The target is a phosphoadenosine phosphosulfate reductase family protein from Lachnospiraceae.

Target sequence: MLCNNCKEELTQDNVYPSDRRYCADCGQKHALYLQERRQTLASLRDMNLESKIVQTRYFIRQAVMEFGLDKVYISYSGGKDSTVLSHIAKQMYPDILHLFSNTTNEYPETIRHIRWEKEENGTNLITVLPIDAKGEMWTFKKIIEHYGYPMFSK

Starting minibinder: HEEEIYRLTVRAPGDRRAEGRFYKRNGNDYFVIKFYKGDEYKLTLIFLASKPISKPLAEIIALHFLNQLDQ

The two are predicted to dock like this:
């Protein structure tokens, strides 16, 4: 068996214990490379997050200044990105309105999380259902035409 | 600058309508709805999103608020 890097024959005396694809020298160099790569990726991730937060605060503030706090809703899905948006918005405006649109094809865990967010965490949130222009719930046929089958298997 | 992704119009009995625009501004997604009855402007609502709001979802949002207008 040959070292993946230097192509020297691997023996029990020269193999890198933590990664047996390499000899000791190449294994150590590879481990250092991976450590440096992880540190670089972490630094880039942190920088991008901070810039995103600054940009997000700016746009929330501009929207509130242009339209008024009582006219601005946070579209909340319960996912990671919408939770970050919600968190930033609540830091700036604790009572900012949130909207969850229930398409009736949501996972049960999502529905329970939205209920918890409103009722226990105190987020100012409303849930919207698919309702036609007459104020009636969409028929089963219309729901399938709009979102596809099987809506109720979730 | 703004990049418009789509527009929509939703109508309801009593000459009510909602005119919606979904656009991206500086990496964030915005949905703005203006409400009218006849020629009379009534109000504007804005919805901030972390991910694109699909047109079907935007129609649900617009209908919800339109149904509350002058009922």
């Amino acid at each position: 068996m040959l070292c993946n890097n230097c192509k020297e024959e691997l023996t029990q005396d020269n193999v890198y214990p933590s990664d047996r694809r390499y000899c000791a020298d190449c294994g150590q160099k590879h481990a250092l490379y991976l450590q440096e790569r992880r540190q670089t990726l972490a630094s880039l991730r942190d920088m991008n997050l901070e810039s995103k937060i600054v940009q997000t605060r700016y746009f929330i503030r501009q929207a509130v200044m242009e339209f008024g706090l009582d006219k601005v809703y946070i579209s909340y899905s319960g996912g990671k990105d919408s939770t970050v948006l919600s968190h930033i918005a609540k830091q700036m405006y604790p009572d900012i309105l949130h909207l969850f649109s229930n398409t009736t094809n949501e996972y049960p865990e999502t529905i329970r999380h939205i209920r918890w967010e409103k009722e226990e965490n105190g987020t100012n949130l409303i849930t919207v259902l698919p309702i036609d222009a007459k104020g009636e719930m969409w028929t089963f046929k219309k729901i399938i035409e709009h979102y596809g089958y099987p809506m109720f298997s979730k | 600058h703004e990049e418009e992704i789509y527009r929509l119009t939703v109508r309801a009995p009593g000459d009510r309508r909602a005119e919606g625009r979904f656009y991206k501004r500086n990496g964030n997604d915005y949905f703005v709805i203006k409400f009218y009855k006849g020629d009379e402007y009534k109000l504007t609502l804005i919805f901030l999103a972390s991910k694109p709001i699909s047109k079907p979802l935007a129609e649900i949002i617009a209908l919800h608020f339109l149904n509350q207008l002058d009922q």

Every structure and outcome here is a computational prediction, unconfirmed by experiment.

Problem. The starting design is our incumbent, the best so far. What does A49→I do in the binder's fourth strand?

Solution. The modelled interface deteriorates sharply. A49 only grazes target S75 and L85, and with isoleucine the binder cannot be placed reliably. There may be too little room for a branched side chain.

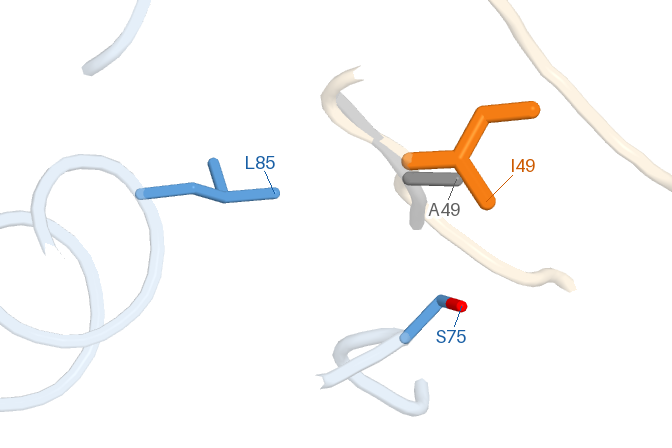
A49→I beside target S75 and L85, with the old side chain gray, the new one orange and target residues blue. The close-ups each come from a single predicted structure, whose polar contacts are dashed; some don't hold up in repeat predictions, and the text doesn't count them.

Problem. How does the binder fare with F47→Y + K51→T + L63→I, in the fourth strand, the following loop and the helix?

Solution. The deterioration is large, and the binding arrangement becomes uncertain. In the incumbent, F47 lies against target Y73 and L99, K51 against target D81, and L63 against target D132 and A133. Burying a hydroxyl at position 47 could be costly, but the three effects cannot be separated.

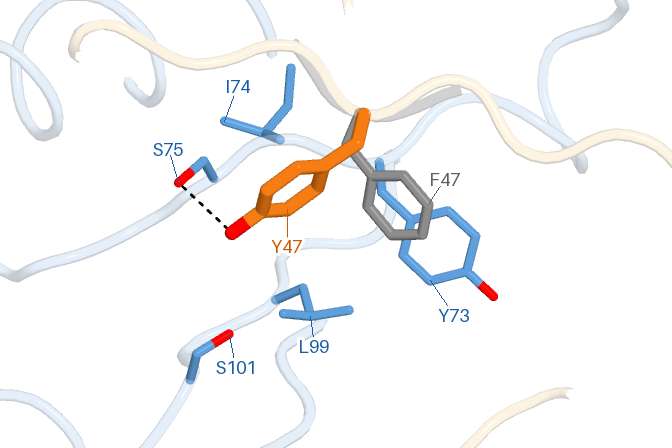
F47→Y with target Y73, S75, L99 and S101.

Problem. What happens with I60→Q in the binder's helix?

Solution. The modelled interface deteriorates greatly, leaving no dependable placement. The isoleucine sits among the rings of target P130, W138 and Y147. In this sequence context, glutamine presumably gives up hydrophobic contact without adequate compensation.

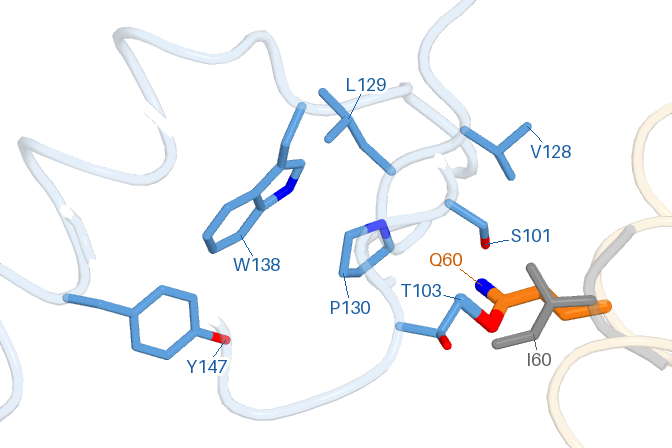
I60→Q among target V128, P130, W138 and Y147.

Problem. And what about a shorter amide, I60→N?

Solution. This variant also falls far below the incumbent, and its position on the target is unresolved. Asparagine is polar and a poor helix former, so it may be an inadequate substitute beside target P130 and W138.

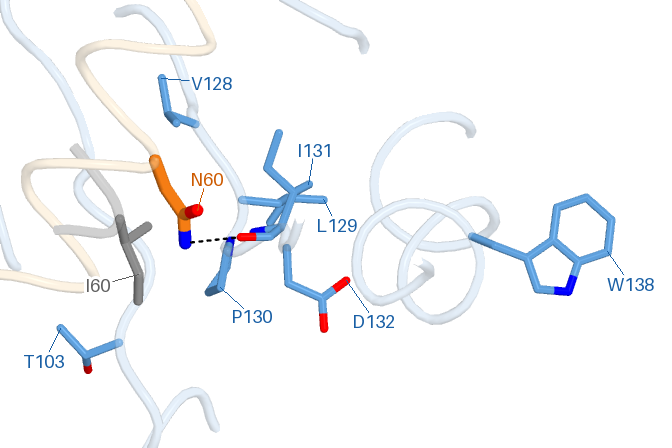
I60→N near target T103, P130, I131 and W138.

Problem. What follows from K24→R + I46→P + I60→K, spanning two binder strands and the helix?

Solution. A severe deterioration follows, with no trustworthy complex. K24 has no lasting target contact, but I46 touches target F67 and V72 and forms backbone hydrogen bonds with target K71 and Y73. Proline lacks the amide hydrogen such strand pairing uses, while lysine brings charge to a largely nonpolar patch. Either could be responsible.

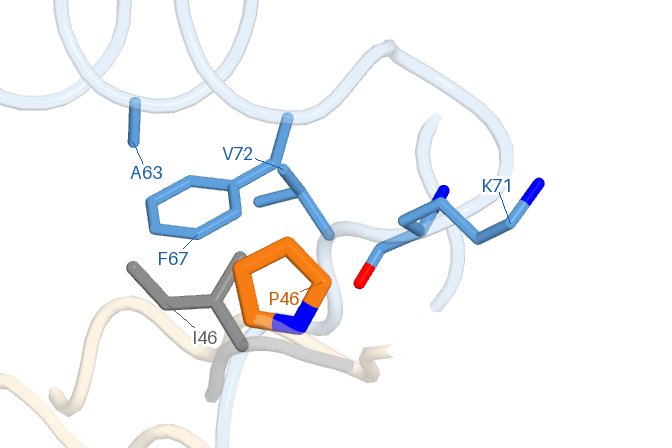
I46→P, overlaid on the incumbent's pose, with target A63, F67, K71 and V72.

Problem. Where does N26→D + I60→S + F65→L, one loop edit and two helix edits, leave the binder?

Solution. It ends up far behind, without a convincing fit. In the incumbent, N26 rests on target F59, and F65 on target Y73, L99 and I126. Shrinking both helix residues plausibly removes useful packing, though no edit is tested alone here.

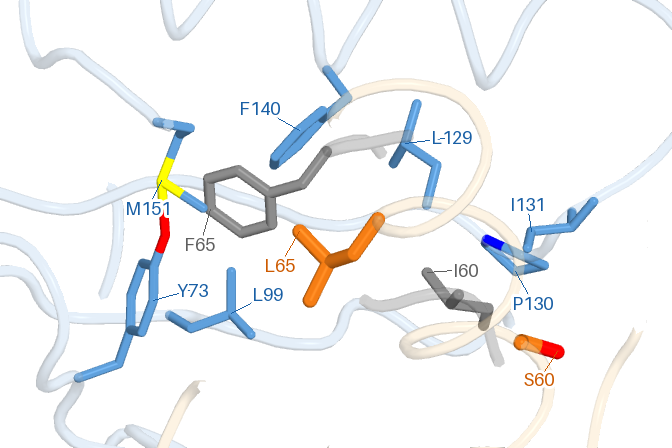
I60→S + F65→L with target Y73, L99, L129 and P130.

Problem. What does removing a hydroxyl from the binder's third strand, Y30→F, do?

Solution. The modelled interface improves greatly, and this variant becomes the incumbent. Both rings lie against target F59, and elsewhere binder F65 loses target I126, so the contacts do not explain the gain. Perhaps a fully nonpolar ring suits this surface because it has no hydroxyl to strip of water.

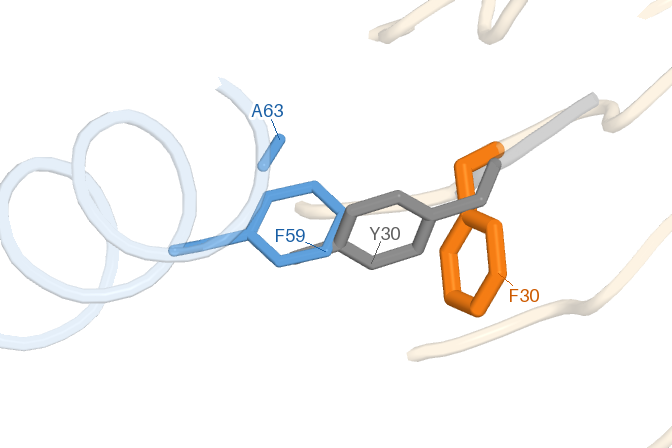
Y30→F beside target F59 and A63.

Problem. With F30 carried forward, what comes of T44→W + I53→S + L57→P, in the fourth strand, loop and helix?

Solution. The modelled interface deteriorates heavily. W44 keeps the contact with target F67, but position 53 trades a glancing touch on target S75 for one on M151. Where L57 rested on target S101, proline only skims target P150. The binder shifts, and its L63 leaves target D132 and A133. A second proline after binder P56 may distort the start of the helix, although the other edits could contribute.

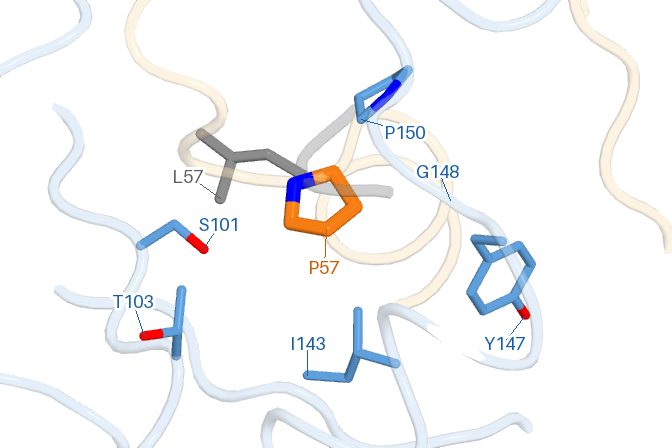
L57→P with target S101, Y147 and P150.

Problem. What should we expect from S50→A + L57→I + I60→Q, in the binder's loop and helix?

Solution. The modelled interface improves, and all three edits join F30 in the incumbent. A50 stays against target D81 and L85, giving up serine's hydrogen bond to the backbone of target S82. Position 57 moves from target S101 to Y147. Q60 lies against target L129 and P130, and hydrogen-bonds to target Y147 and the backbone of N102 and V128.

Recall that I60→Q alone does badly in the starting design. An enclosed amide needs hydrogen-bond partners, and the accompanying edits, or F30, may let it reach them. The credit belongs to the combination.

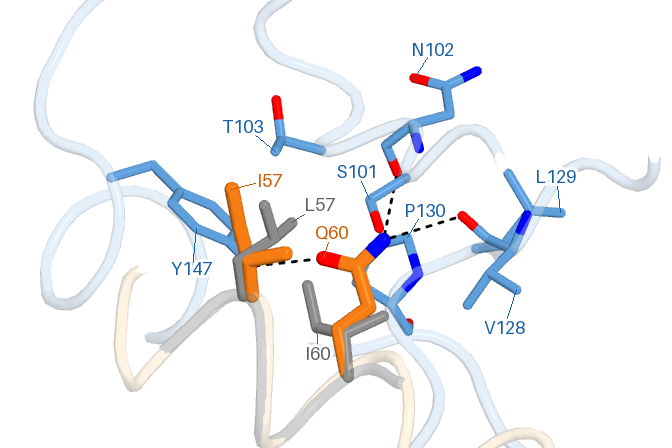
L57→I + I60→Q with target N102, V128, L129, P130 and Y147.

Problem. How does this incumbent respond to F65→L alone, in the helix?

Solution. Its modelled interface deteriorates steeply, and the docking becomes doubtful. F65 contacts target Y73 and L99. Leucine is hydrophobic too, which suggests that the ring's size or flat face matters here.

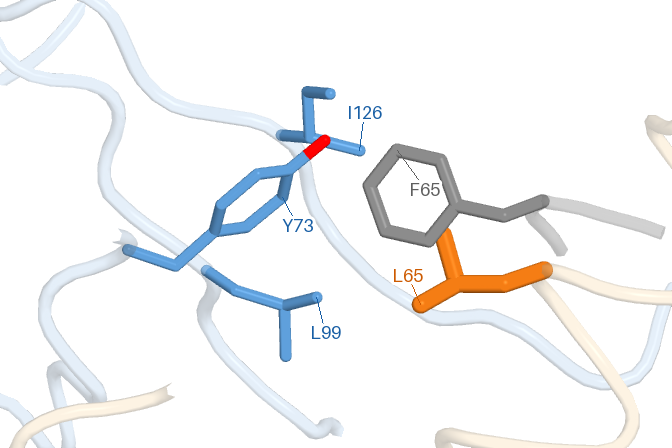
F65→L facing target Y73, L99 and I126.

Problem. What is the effect of F30→P + K51→P + E59→G, in the third strand, loop and helix?

Solution. A large deterioration results, and the binder sits differently. P30 loses target F59, while position 51 merely brushes target D81 instead of S77. Glycine gives up everything E59 supplies: packing with target W138, a salt bridge to K142 and a hydrogen bond to H146. Both losses probably matter, and proline in a strand or glycine in a helix can also weaken the fold.

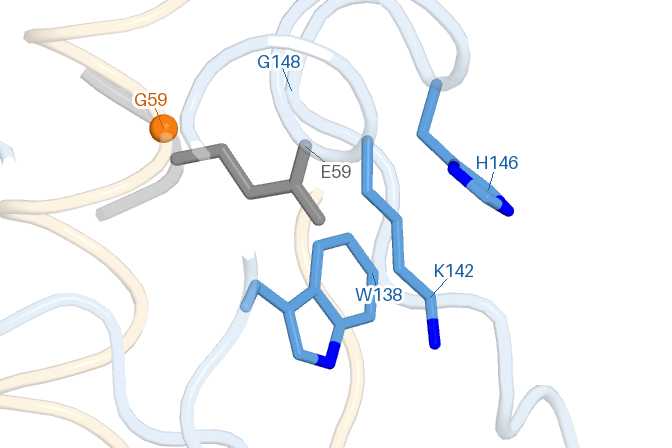
E59→G with target W138, K142 and H146.

Problem. Take N26→Q + N28→L + H64→L, in a loop, the third strand and the helix. Which way does it go?

Solution. The modelled interface deteriorates markedly. Q26 gains only faint contact with target Q55 and F59. L28 keeps target F59 and reaches L85 but forfeits the hydrogen bond to target T56, while L64 stays on target V128. The binder moves, and its P13, L48 and P56 lose packing with target A133, F59 and Y147, respectively. Added hydrophobicity apparently cannot make up for the altered fit.

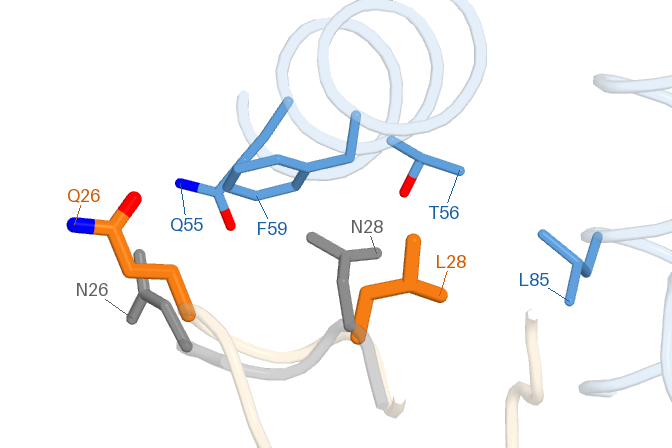
N26→Q + N28→L with target Q55, T56, F59 and L85.

Problem. What does A12→I do in the binder's first strand?

Solution. The modelled interface is essentially unchanged, so the incumbent keeps A12. Isoleucine turns a light touch on target A133 into fuller contact, but binder L63 loses that same residue. The two changes may simply cancel.

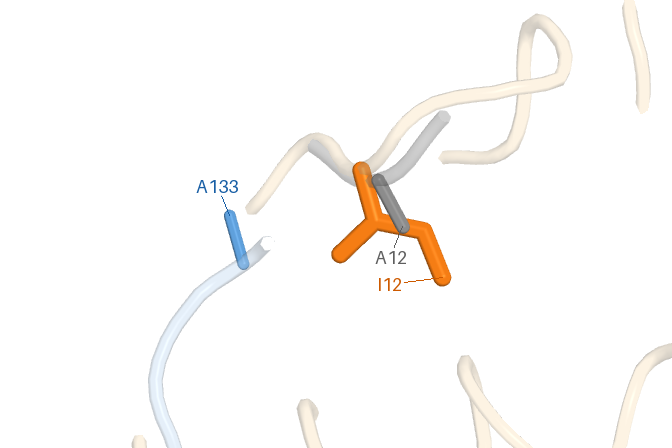
A12→I next to target A133.

Problem. How about H64→E in the binder's helix?

Solution. Here the deterioration is large. Glutamate still touches target V128, and binder K51 even gains target D81, so the contacts offer no clear explanation. One possibility is that histidine's ring fits beside this valine better than a flexible, charged side chain does.

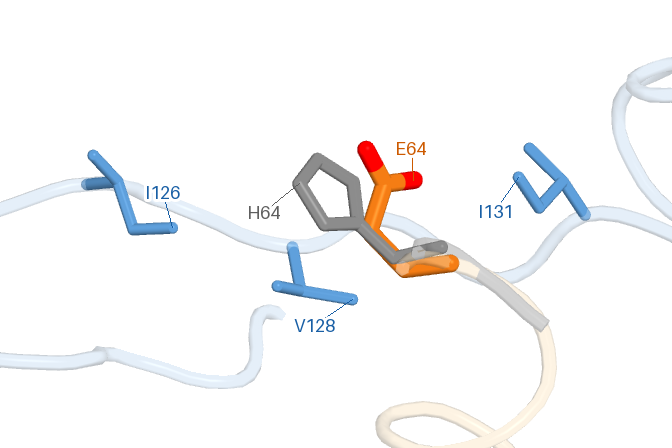
H64→E with target I126, V128 and I131.

Problem. What is the outcome of L48→P in the fourth strand?

Solution. The modelled interface deteriorates drastically, and no reliable arrangement emerges. L48 nestles among the target's F59, I60, A63, V72 and I74, while its backbone pairs with target Y73 and S75. Proline probably disrupts both roles at once.

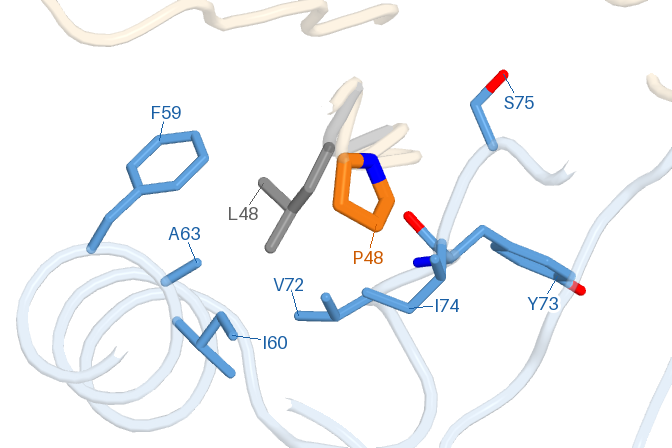
L48→P, overlaid on the incumbent's pose, with target F59, I60, A63 and V72 through S75.

Problem. What do we get from A12→G + L45→W + A50→H, in two binder strands and a loop?

Solution. We get a major deterioration and an uncertain placement. In the incumbent, A12 hardly reaches target A133, L45 lies on target K71 and Y73, and A50 meets target D81 and L85. Tryptophan or histidine may crowd its site, but this variant cannot tell us which edit matters.

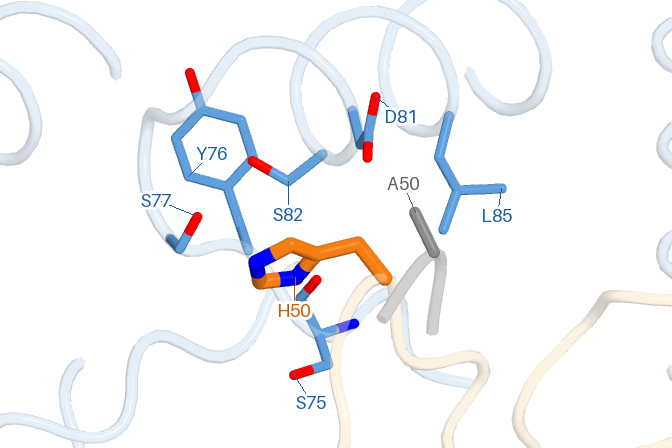
A50→H with target S77, D81, S82 and L85.

The best design overall carries Y30→F + S50→A + L57→I + I60→Q, and its confidently modelled interface is far better than that of the start.

Final sequence: HEEEIYRLTVRAPGDRRAEGRFYKRNGNDFFVIKFYKGDEYKLTLIFLAAKPISKPIAEQIALHFLNQLDQ

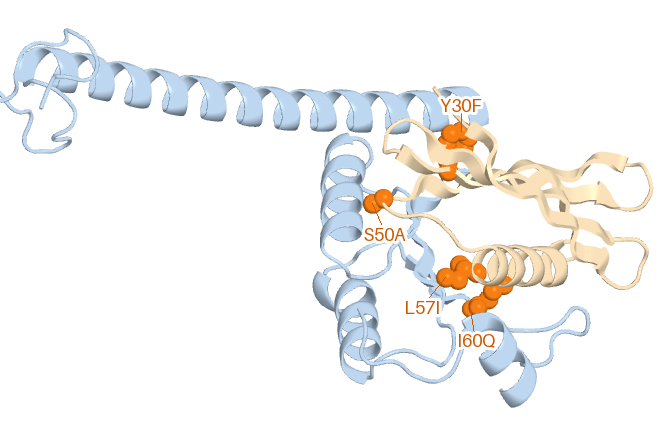
The final complex, with the target pale blue, the binder pale orange and side chains that differ from the start as orange spheres.

What, then, does this target want? The predictions favor a binder strand whose I46 and L48 pair with the backbone of target K71, Y73 and S75, with L48 filling a hydrophobic cluster. Around it they favor phenylalanine at binder position 30 against target F59, and at 65 against target Y73 and L99, where binder F47 also sits. Small residues appear to suit positions 49 and 50.

Along the binder's helix, the favored design keeps E59 paired with target K142 and H146, and H64 against target V128. Position 60 can use isoleucine for packing or glutamine for hydrogen bonds, but glutamine is favored only in the company of F30, A50 and I57.

The predictions argue against proline in the pairing strand, bulk at 49, an isolated amide substitution at 60, glutamate at 64 and leucine at 65. Warnings against proline at 30 or 57, glycine at 59 and large rings at 45 or 50 are more tentative, because they rest on combined edits.